# Editing an antibody against a CHCC-type zinc finger

The target is a zinc finger CHCC-type domain-containing protein from Hyphomicrobiales, possibly just one domain of it.

Target sequence: MAENQTPHFQNTDGHSEIEIPVKKFKCIGAYPPHDHPHIFLDMGKNKNIVCPYCSTKFTLNETLSARETIPTNCVVEQ

Starting antibody Fv, numbered sequentially along each chain: VH: EVKLVESGGGLVQPGGSLSLSCAASGFTDDYDHYTWVRQPPGKALEWLALILSKTYGETTEYSASVKGRFTISRDNSQSILYLQMNALRAEDSATYYCTRTDQQTGGFDYWGQGTTLTVSS VL: DIQMTQSPASLSVSVGETVTITCRATKNINNRLAWYQQKQGRSPQLLVYAASNLFDGVPSRFSGSGSGTQFSLRINSLQSEDFGNYYCQHARIFHGTFGGGTKLEIK

Structure prediction before any mutation:
């Protein structure tokens, strides 16, 4: 299993918003073969960011553990 | 102060090329996305092309109507947005607007005054 | 992919009346819907973002509502300066497509 990689998140289920524990990550959209181009996103000084491909809003929730999302199971295993 | 100013429109023959520019002031390279939108005379607005901010790697995307013929680019040192238009057709005749795309909402919160392209023989 | 259909295409009303313009998406777009006003010979101006939030400086007689696939722009107590064209937009970053527009004419 790869170490120290940028976390990847997915939104196959089509949630309007996903809470994540980090500001820097990759969005893949749906799981392959329905994924969009994998894109690095950085919230910067903001607490959220919207993916330009799938329109998923990712919101920072610093109380989450590294593999936790709301809704659950939006982390992509690497 | 935030301002967008388009220029470069004119009269071109079918098959010709033209480059539009958009001077952006009061914006930053880091978080500002830019979009070209056009409007043929008496018709609806049409989304054409977008370039992401520098922070997002300046990824581009195009509508199917212009993909392969038009190229969006940005010169961050001069704060200028470009639209290179090749293989022009009569249906490309329109007023062309540059806009800022709000990264949070996807809405167009600032618009230039527009520049007009006419493609005719 | 996702198409935005506005209705009506045109509307002729008197000053002081209440107007409702509708916009339908072919698929669920949550609240990612914006409304624009374009007066004759002018650039469009943002009125509403995220379906229901008024942009700064927009008069309170304007309001947006809806979510999912059905959206409305309402103008209470229509003023003479409100005539022009109105557009909805699927407010996503890539391919933020527009509705066909609604022409609002004052009787």
């Amino acid at each position: 299993m790869a170490e120290n990689q940028t976390p990847h998140f997915q939104n196959t289920d089509g949630h309007s918003e996903i809470e994540i524990p980090v500001k820097k990550f990759k969005c893949i959209g749906a799981y392959p073969p329905h994924d969009h181009p994998h894109i690095f996103l950085d919230m910067g000084k903001n607490k959220n960011i919207v993916c330009p491909y799938c329109s998923t809003k990712f919101t920072l929730n610093e109380t989450l553990s590294a593999r936790e999302t709301i809704p659950t199971n939006c982390v992509v295993e690497q | 102060e935030v301002k967008l100013v388009e220029s470069g429109g004119g009269l071109v023959q079918p098959g010709g090329s033209l480059s539009l520019s958009c001077a952006a002031s009061g914006f930053t390279d880091d978080y500002d996305h830019y979009t070209w939108v056009r409007q043929p005379p008496g018709k609806a607005l049409e989304w054409l092309a977008l370039i992401l901010s520098k922070t997002y790697g300046e990824t581009t995307e195009y509508s199917a109507s212009v993909k392969g013929r038009f190229t969006i680019s940005r010169d961050n040192s001069q704060s200028i947005l470009y639209l290179q238009m090749n293989a022009l057709r009569a249906e490309d005749s329109a007023t062309y607007y540059c806009t800022r795309t709000d990264q949070q909402t996807g809405g167009f919160d600032y618009w230039g005054q527009g520049t007009t392209l006419t493609v005719s023989s | 992919d996702i198409q935005m259909t506005q209705s009506p295409a045109s509307l002729s009303v008197s000053v002081g009346e209440t107007v409702t313009i509708t916009c339908r998406a072919t698929k669920n777009i949550n609240n990612r819907l914006a409304w624009y006003q374009q007066k004759q010979g002018r650039s469009p101006q943002l009125l509403v973002y995220a379906a229901s939030n008024l942009f700064d400086g927009v008069p309170s007689r304007f309001s947006g509502s809806g979510s999912g696939t059905q959206f409305s722009l309402r103008i209470n107590s229509l003023q003479s300066e409100d005539f022009g064209n109105y557009y909805c937009q699927h407010a996503r970053i890539f391919h933020g497509t527009f509705g066909g527009g609604t022409k609002l004419e004052i009787k």

Nothing here comes from an assay: all structures and effects on binding are a model's predictions.

## 1. Light Asn30 and Ile93

The first design puts glycine in place of light Asn30, in CDR-L1, and threonine in place of light Ile93, in CDR-L3. The pair is expected to hurt. Neither this design nor the starting antibody can be placed reliably on the target, so there are no contacts to explain why. The start remains the running best.

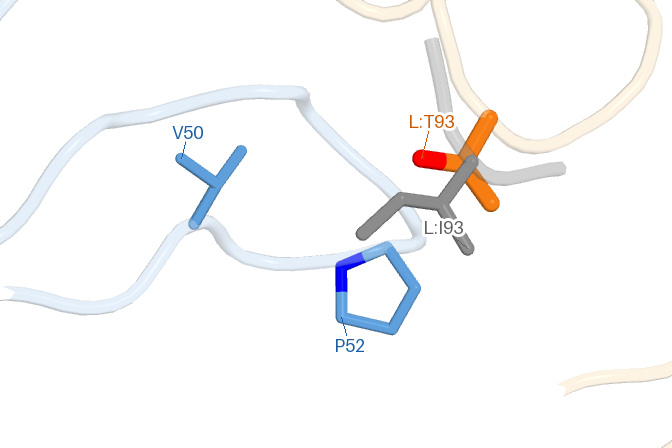
Threonine in place of light Ile93, with target Val50 and Pro52; in all close-ups the old side chain is gray, the new one orange and the target's residues blue. These views use one predicted model apiece and draw its polar contacts as dashes; the text goes by what most predictions agree on, which may be fewer bonds.

## 2. Heavy Leu52

Glutamate in place of heavy Leu52, in CDR-H2, is predicted to be damaging. The binding position stays uncertain, so any reason is a guess, but a charge is costly to bury where a hydrophobic side chain would fit. Leucine stays.

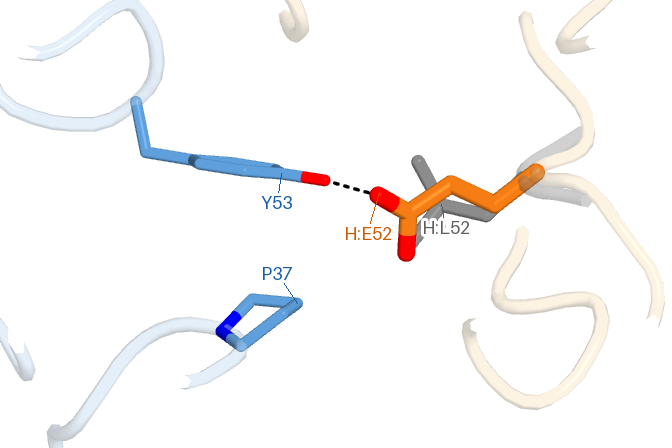
Glutamate in place of heavy Leu52, with target Pro37 and Tyr53 and the old binder overlaid on the new pose.

## 3. Light Arg92

With leucine in place of light Arg92, in CDR-L3, predicted binding suffers. The substitution trades a long, positively charged side chain for a shorter, greasy one. No dependable pose shows what that costs at the interface, and it is dropped.

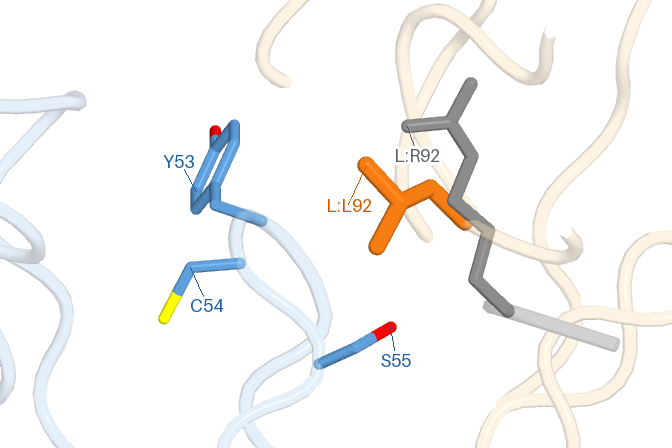
Leucine in place of light Arg92, with target Tyr53, Cys54 and Ser55.

## 4. Light Arg32 and Phe94

This design has tyrosine in place of both light Arg32, in CDR-L1, and light Phe94, in CDR-L3. Together they are expected to hurt. One removes a charge and the other adds a hydroxyl to a ring, but their effects cannot be separated, and the pose is still unresolved. Neither is kept.

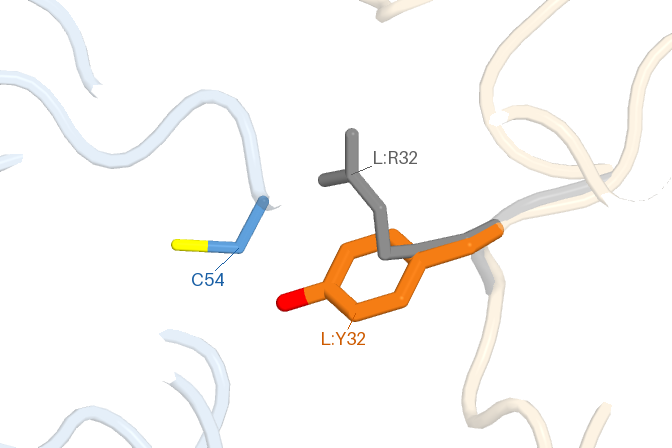
Tyrosine in place of light Arg32, with target Cys54 and the old binder overlaid on the new pose.

## 5. Light Arg92

Lysine in place of light Arg92 is predicted to be tolerated, leaving the design about level with the running best. Where arginine's contacts could not be assigned, lysine grazes target Tyr53 and Ser55. Since leucine fares worse here, the position may prefer a positive or at least polar side chain. With no clear gain, arginine stays.

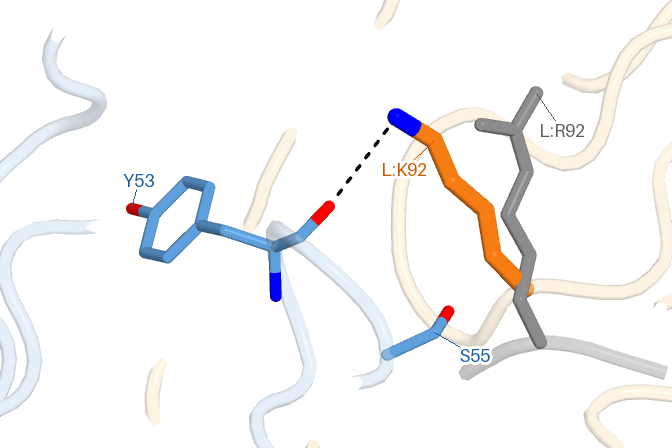
Lysine in place of light Arg92, with target Tyr53 and Ser55.

## 6. Light Arg32

Serine in place of light Arg32 is expected to hurt. The model cannot settle on a pose, but this time the loss belongs to position 32 alone. Arginine's reach or charge may matter, since serine lacks both, as does the tyrosine of design 4. The start is still the running best.

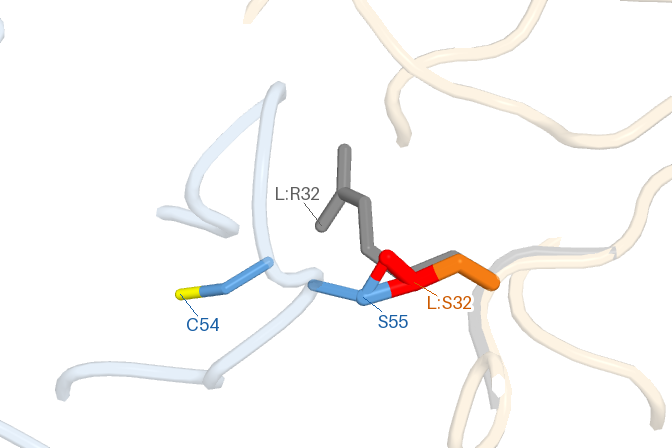
Serine in place of light Arg32, with target Cys54 and Ser55 and the old binder overlaid on the new pose.

## 7. Heavy Gln103 and light Phe94

Here the antibody takes isoleucine in place of heavy Gln103, in CDR-H3, and methionine in place of light Phe94. The combination is predicted to be damaging. With no trustworthy pose before or after, the blame cannot be divided, and both are set aside.

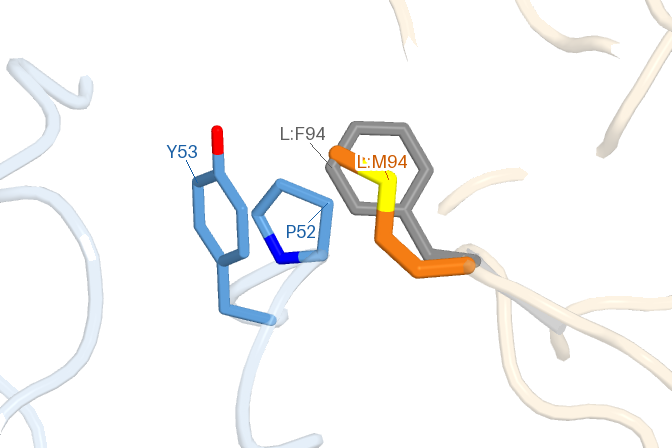
Methionine in place of light Phe94, with target Pro52 and Tyr53.

## 8. Heavy Tyr56 and light Phe94

Serine in place of heavy Tyr56, in CDR-H2, comes with methionine in place of light Phe94. This pair is expected to help a great deal. The antibody now has a well-defined pose: heavy Ser56 rests against Ile39 on a target strand, and light Met94 packs against Pro52 and Tyr53 in a target loop.

A small serine may make room beside the strand, while flexible methionine may mold itself to the two rings. Neither substitution is tried alone, so the credit is shared. Both go into the new running best.

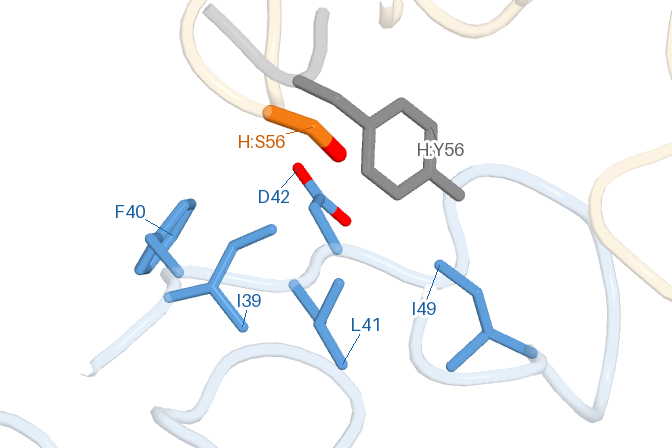
Serine in place of heavy Tyr56, with target Ile39, Phe40, Leu41, Asp42 and Ile49.

## 9. Heavy Gln103 and light Ile93

Arginine in place of heavy Gln103, together with valine in place of light Ile93, is predicted to be severely damaging. Like glutamine, arginine lies against target Ile49 and makes a backbone-to-backbone hydrogen bond with target Val50. Valine keeps isoleucine's contact with target Pro52 but loses the one with Val50.

Thinner hydrophobic packing may contribute, as may a new charge beside Ile49, though the contacts hardly account for so large a drop. The running best is unchanged.

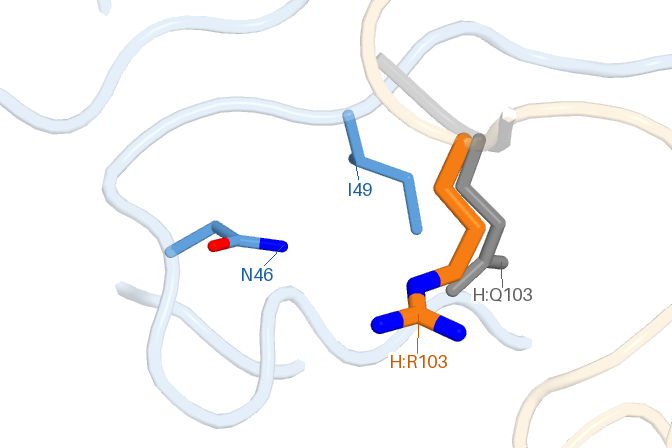
Arginine in place of heavy Gln103, with target Asn46 and Ile49.

## 10. Light Ile93

Proline in place of light Ile93 is expected to hurt. Like valine, it touches target Pro52 but gives up Val50, and elsewhere heavy Gln104 loses its hydrogen bond to target Asn48. Isoleucine seems to have the size and hydrophobicity to span Val50 and Pro52, which would also fit the result with threonine in design 1. It stays.

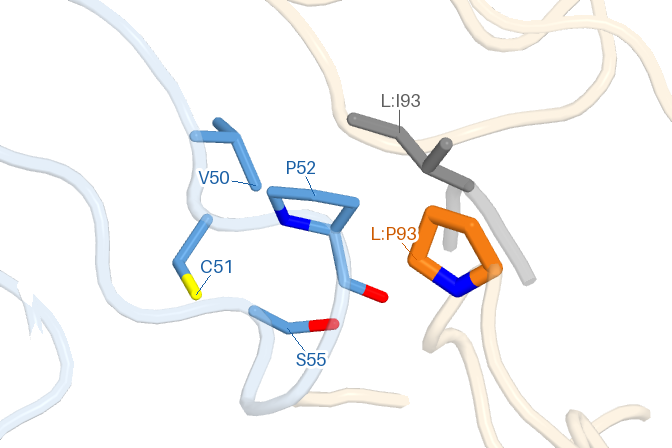
Proline in place of light Ile93, with target Val50, Cys51, Pro52 and Ser55.

## 11. Heavy Gln104

The prediction for leucine in place of heavy Gln104, in CDR-H3, is that it hurts. Glutamine lies against target Asn46 and Asn48 and hydrogen-bonds to the latter. Leucine packs against Asn48 and Ile49 instead, with no polar group to make that bond. Light Arg32 also loses its hydrogen bond to the backbone of target Ser16. This asparagine patch appears to want a polar partner, and glutamine is retained.

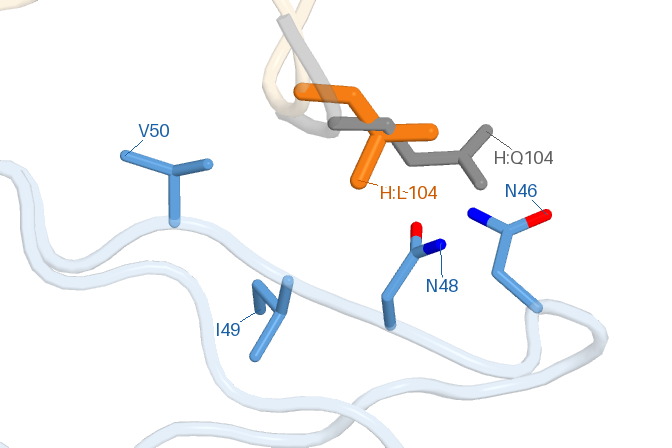
Leucine in place of heavy Gln104, with target Asn46, Asn48, Ile49 and Val50.

## 12. Heavy Thr105

Aspartate in place of heavy Thr105, in CDR-H3, is predicted to be advantageous. Old and new side chains alike only brush target Val50. The visible difference is next door, where the backbone of heavy Gln104 gains a hydrogen bond to target Lys57. Aspartate may adjust the loop's shape, or its negative charge may favor the approach of that lysine. The running best now carries it.

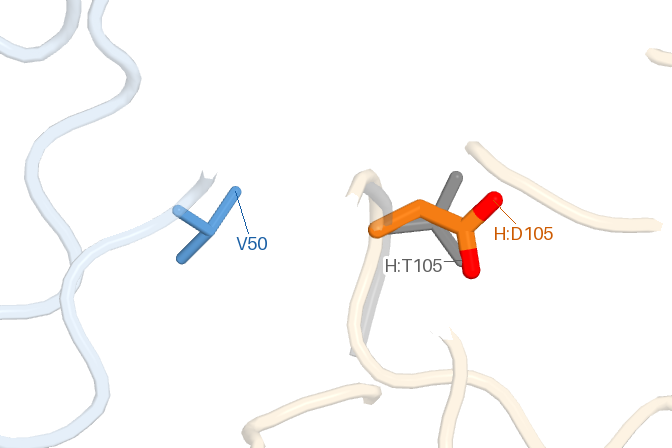
Aspartate in place of heavy Thr105, with target Val50.

## 13. Heavy Thr55

With asparagine in place of heavy Thr55, in CDR-H2, predicted binding is essentially unchanged. Either small polar residue skims target Phe40 and Asp42. New hydrogen bonds appear from heavy Ser56 to the backbone of Phe40 and from heavy Gln103 to the backbone of Asp42. They bring no clear benefit, perhaps because they merely replace bonds to water. Threonine stays.

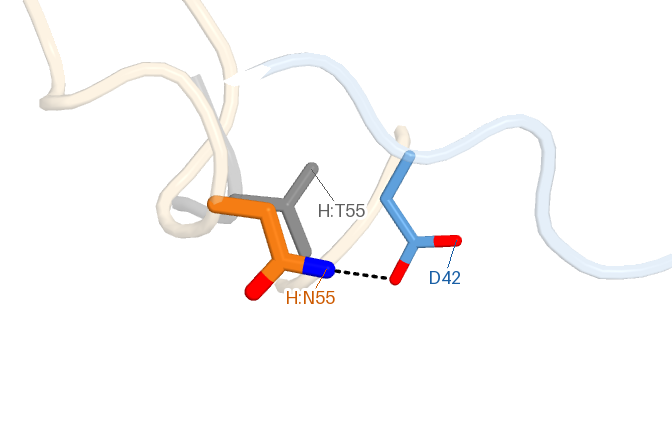
Asparagine in place of heavy Thr55, with target Asp42.

## 14. Heavy Gln103

On its own, isoleucine in place of heavy Gln103 is expected to hurt badly. Glutamine packs against target Ile49 and pairs its backbone with Val50; with isoleucine, the antibody no longer has a reliable pose at all.

Isoleucine branches close to the backbone and may disturb that pairing. Arginine preserves it in design 9, which also fares badly, so glutamine's slim, neutral, polar side chain may matter too. The substitution is discarded, and it may also explain the loss in design 7.

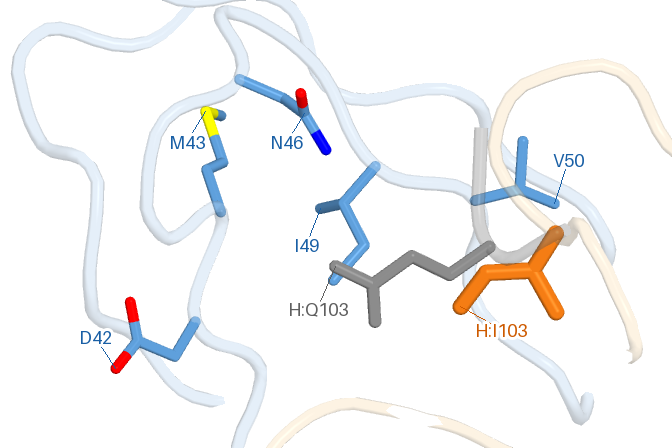
Isoleucine in place of heavy Gln103, overlaid on the earlier design's pose, with target Asp42, Met43, Asn46, Ile49 and Val50.

## 15. Heavy Tyr34 and Gly107

This design puts phenylalanine in place of heavy Tyr34, in CDR-H1, and alanine in place of heavy Gly107, in CDR-H3. The two are expected to help. Neither position touches the target consistently before or after, so contacts do not explain the gain. Losing a hydroxyl might improve internal packing, and alanine might stiffen the loop, but neither is tested separately. Both are kept.

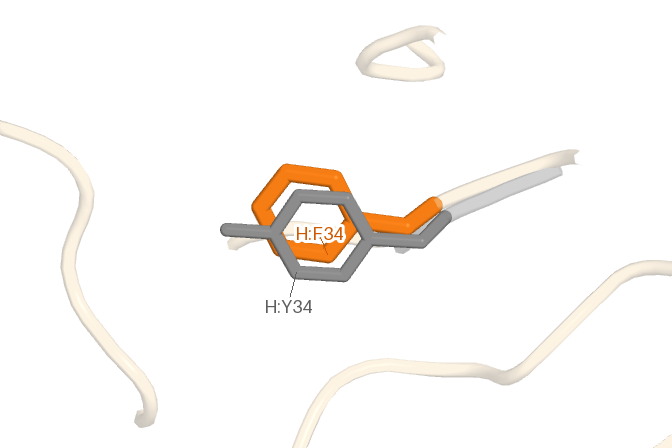
Phenylalanine in place of heavy Tyr34, with no target residue near enough to draw.

## What the target wants

Design 15 is the best overall, with a confidently modelled interface and predicted binding far better than the start's. It carries heavy Phe34, Ser56, Asp105 and Ala107, and light Met94.

Final sequence: VH: EVKLVESGGGLVQPGGSLSLSCAASGFTDDYDHFTWVRQPPGKALEWLALILSKTSGETTEYSASVKGRFTISRDNSQSILYLQMNALRAEDSATYYCTRTDQQDGAFDYWGQGTTLTVSS VL: DIQMTQSPASLSVSVGETVTITCRATKNINNRLAWYQQKQGRSPQLLVYAASNLFDGVPSRFSGSGSGTQFSLRINSLQSEDFGNYYCQHARIMHGTFGGGTKLEIK

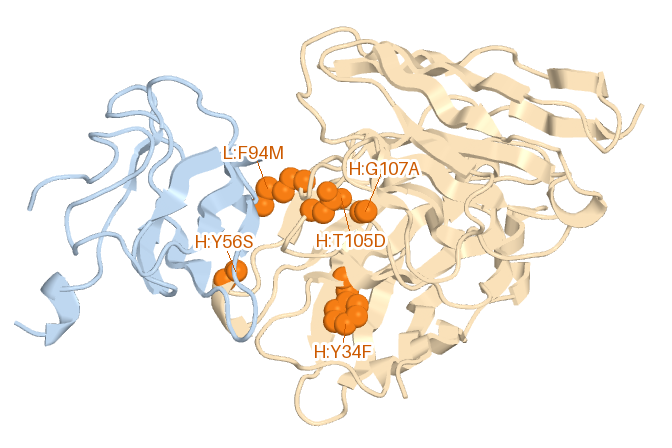
The final complex, with the target pale blue, the binder pale orange and the side chains that differ from the start as orange spheres.

The predictions favor a CDR-H3 that pairs with the target strand from Asn48 to Val50. Glutamine suits heavy 103, packing against Ile49 while its backbone bonds to Val50. It also suits heavy 104, where its side chain hydrogen-bonds to target Asn46 and Asn48 and its backbone to Lys57.

Around target Pro52, they favor hydrophobic side chains. Heavy Leu52 packs against it, light Ile93 spans it and Val50, and light Met94 covers it and Tyr53. Toward the edges, light Arg32 hydrogen-bonds to the backbones of target Ser16 and Ser55, light Asn30 rests against Ser16, and heavy Tyr31 lies against Asp42 and Gly44.

Positions without firm contacts in the final model also seem to count. The predictions favor aspartate at heavy 105, arginine or lysine at light 92, serine at heavy 56 alongside light Met94, and heavy Phe34 together with Ala107. They argue against a hydrophobic replacement for heavy Gln103, heavy Gln104 or light Arg92, a negative charge at heavy 52, and a shorter side chain at light 32 or 93.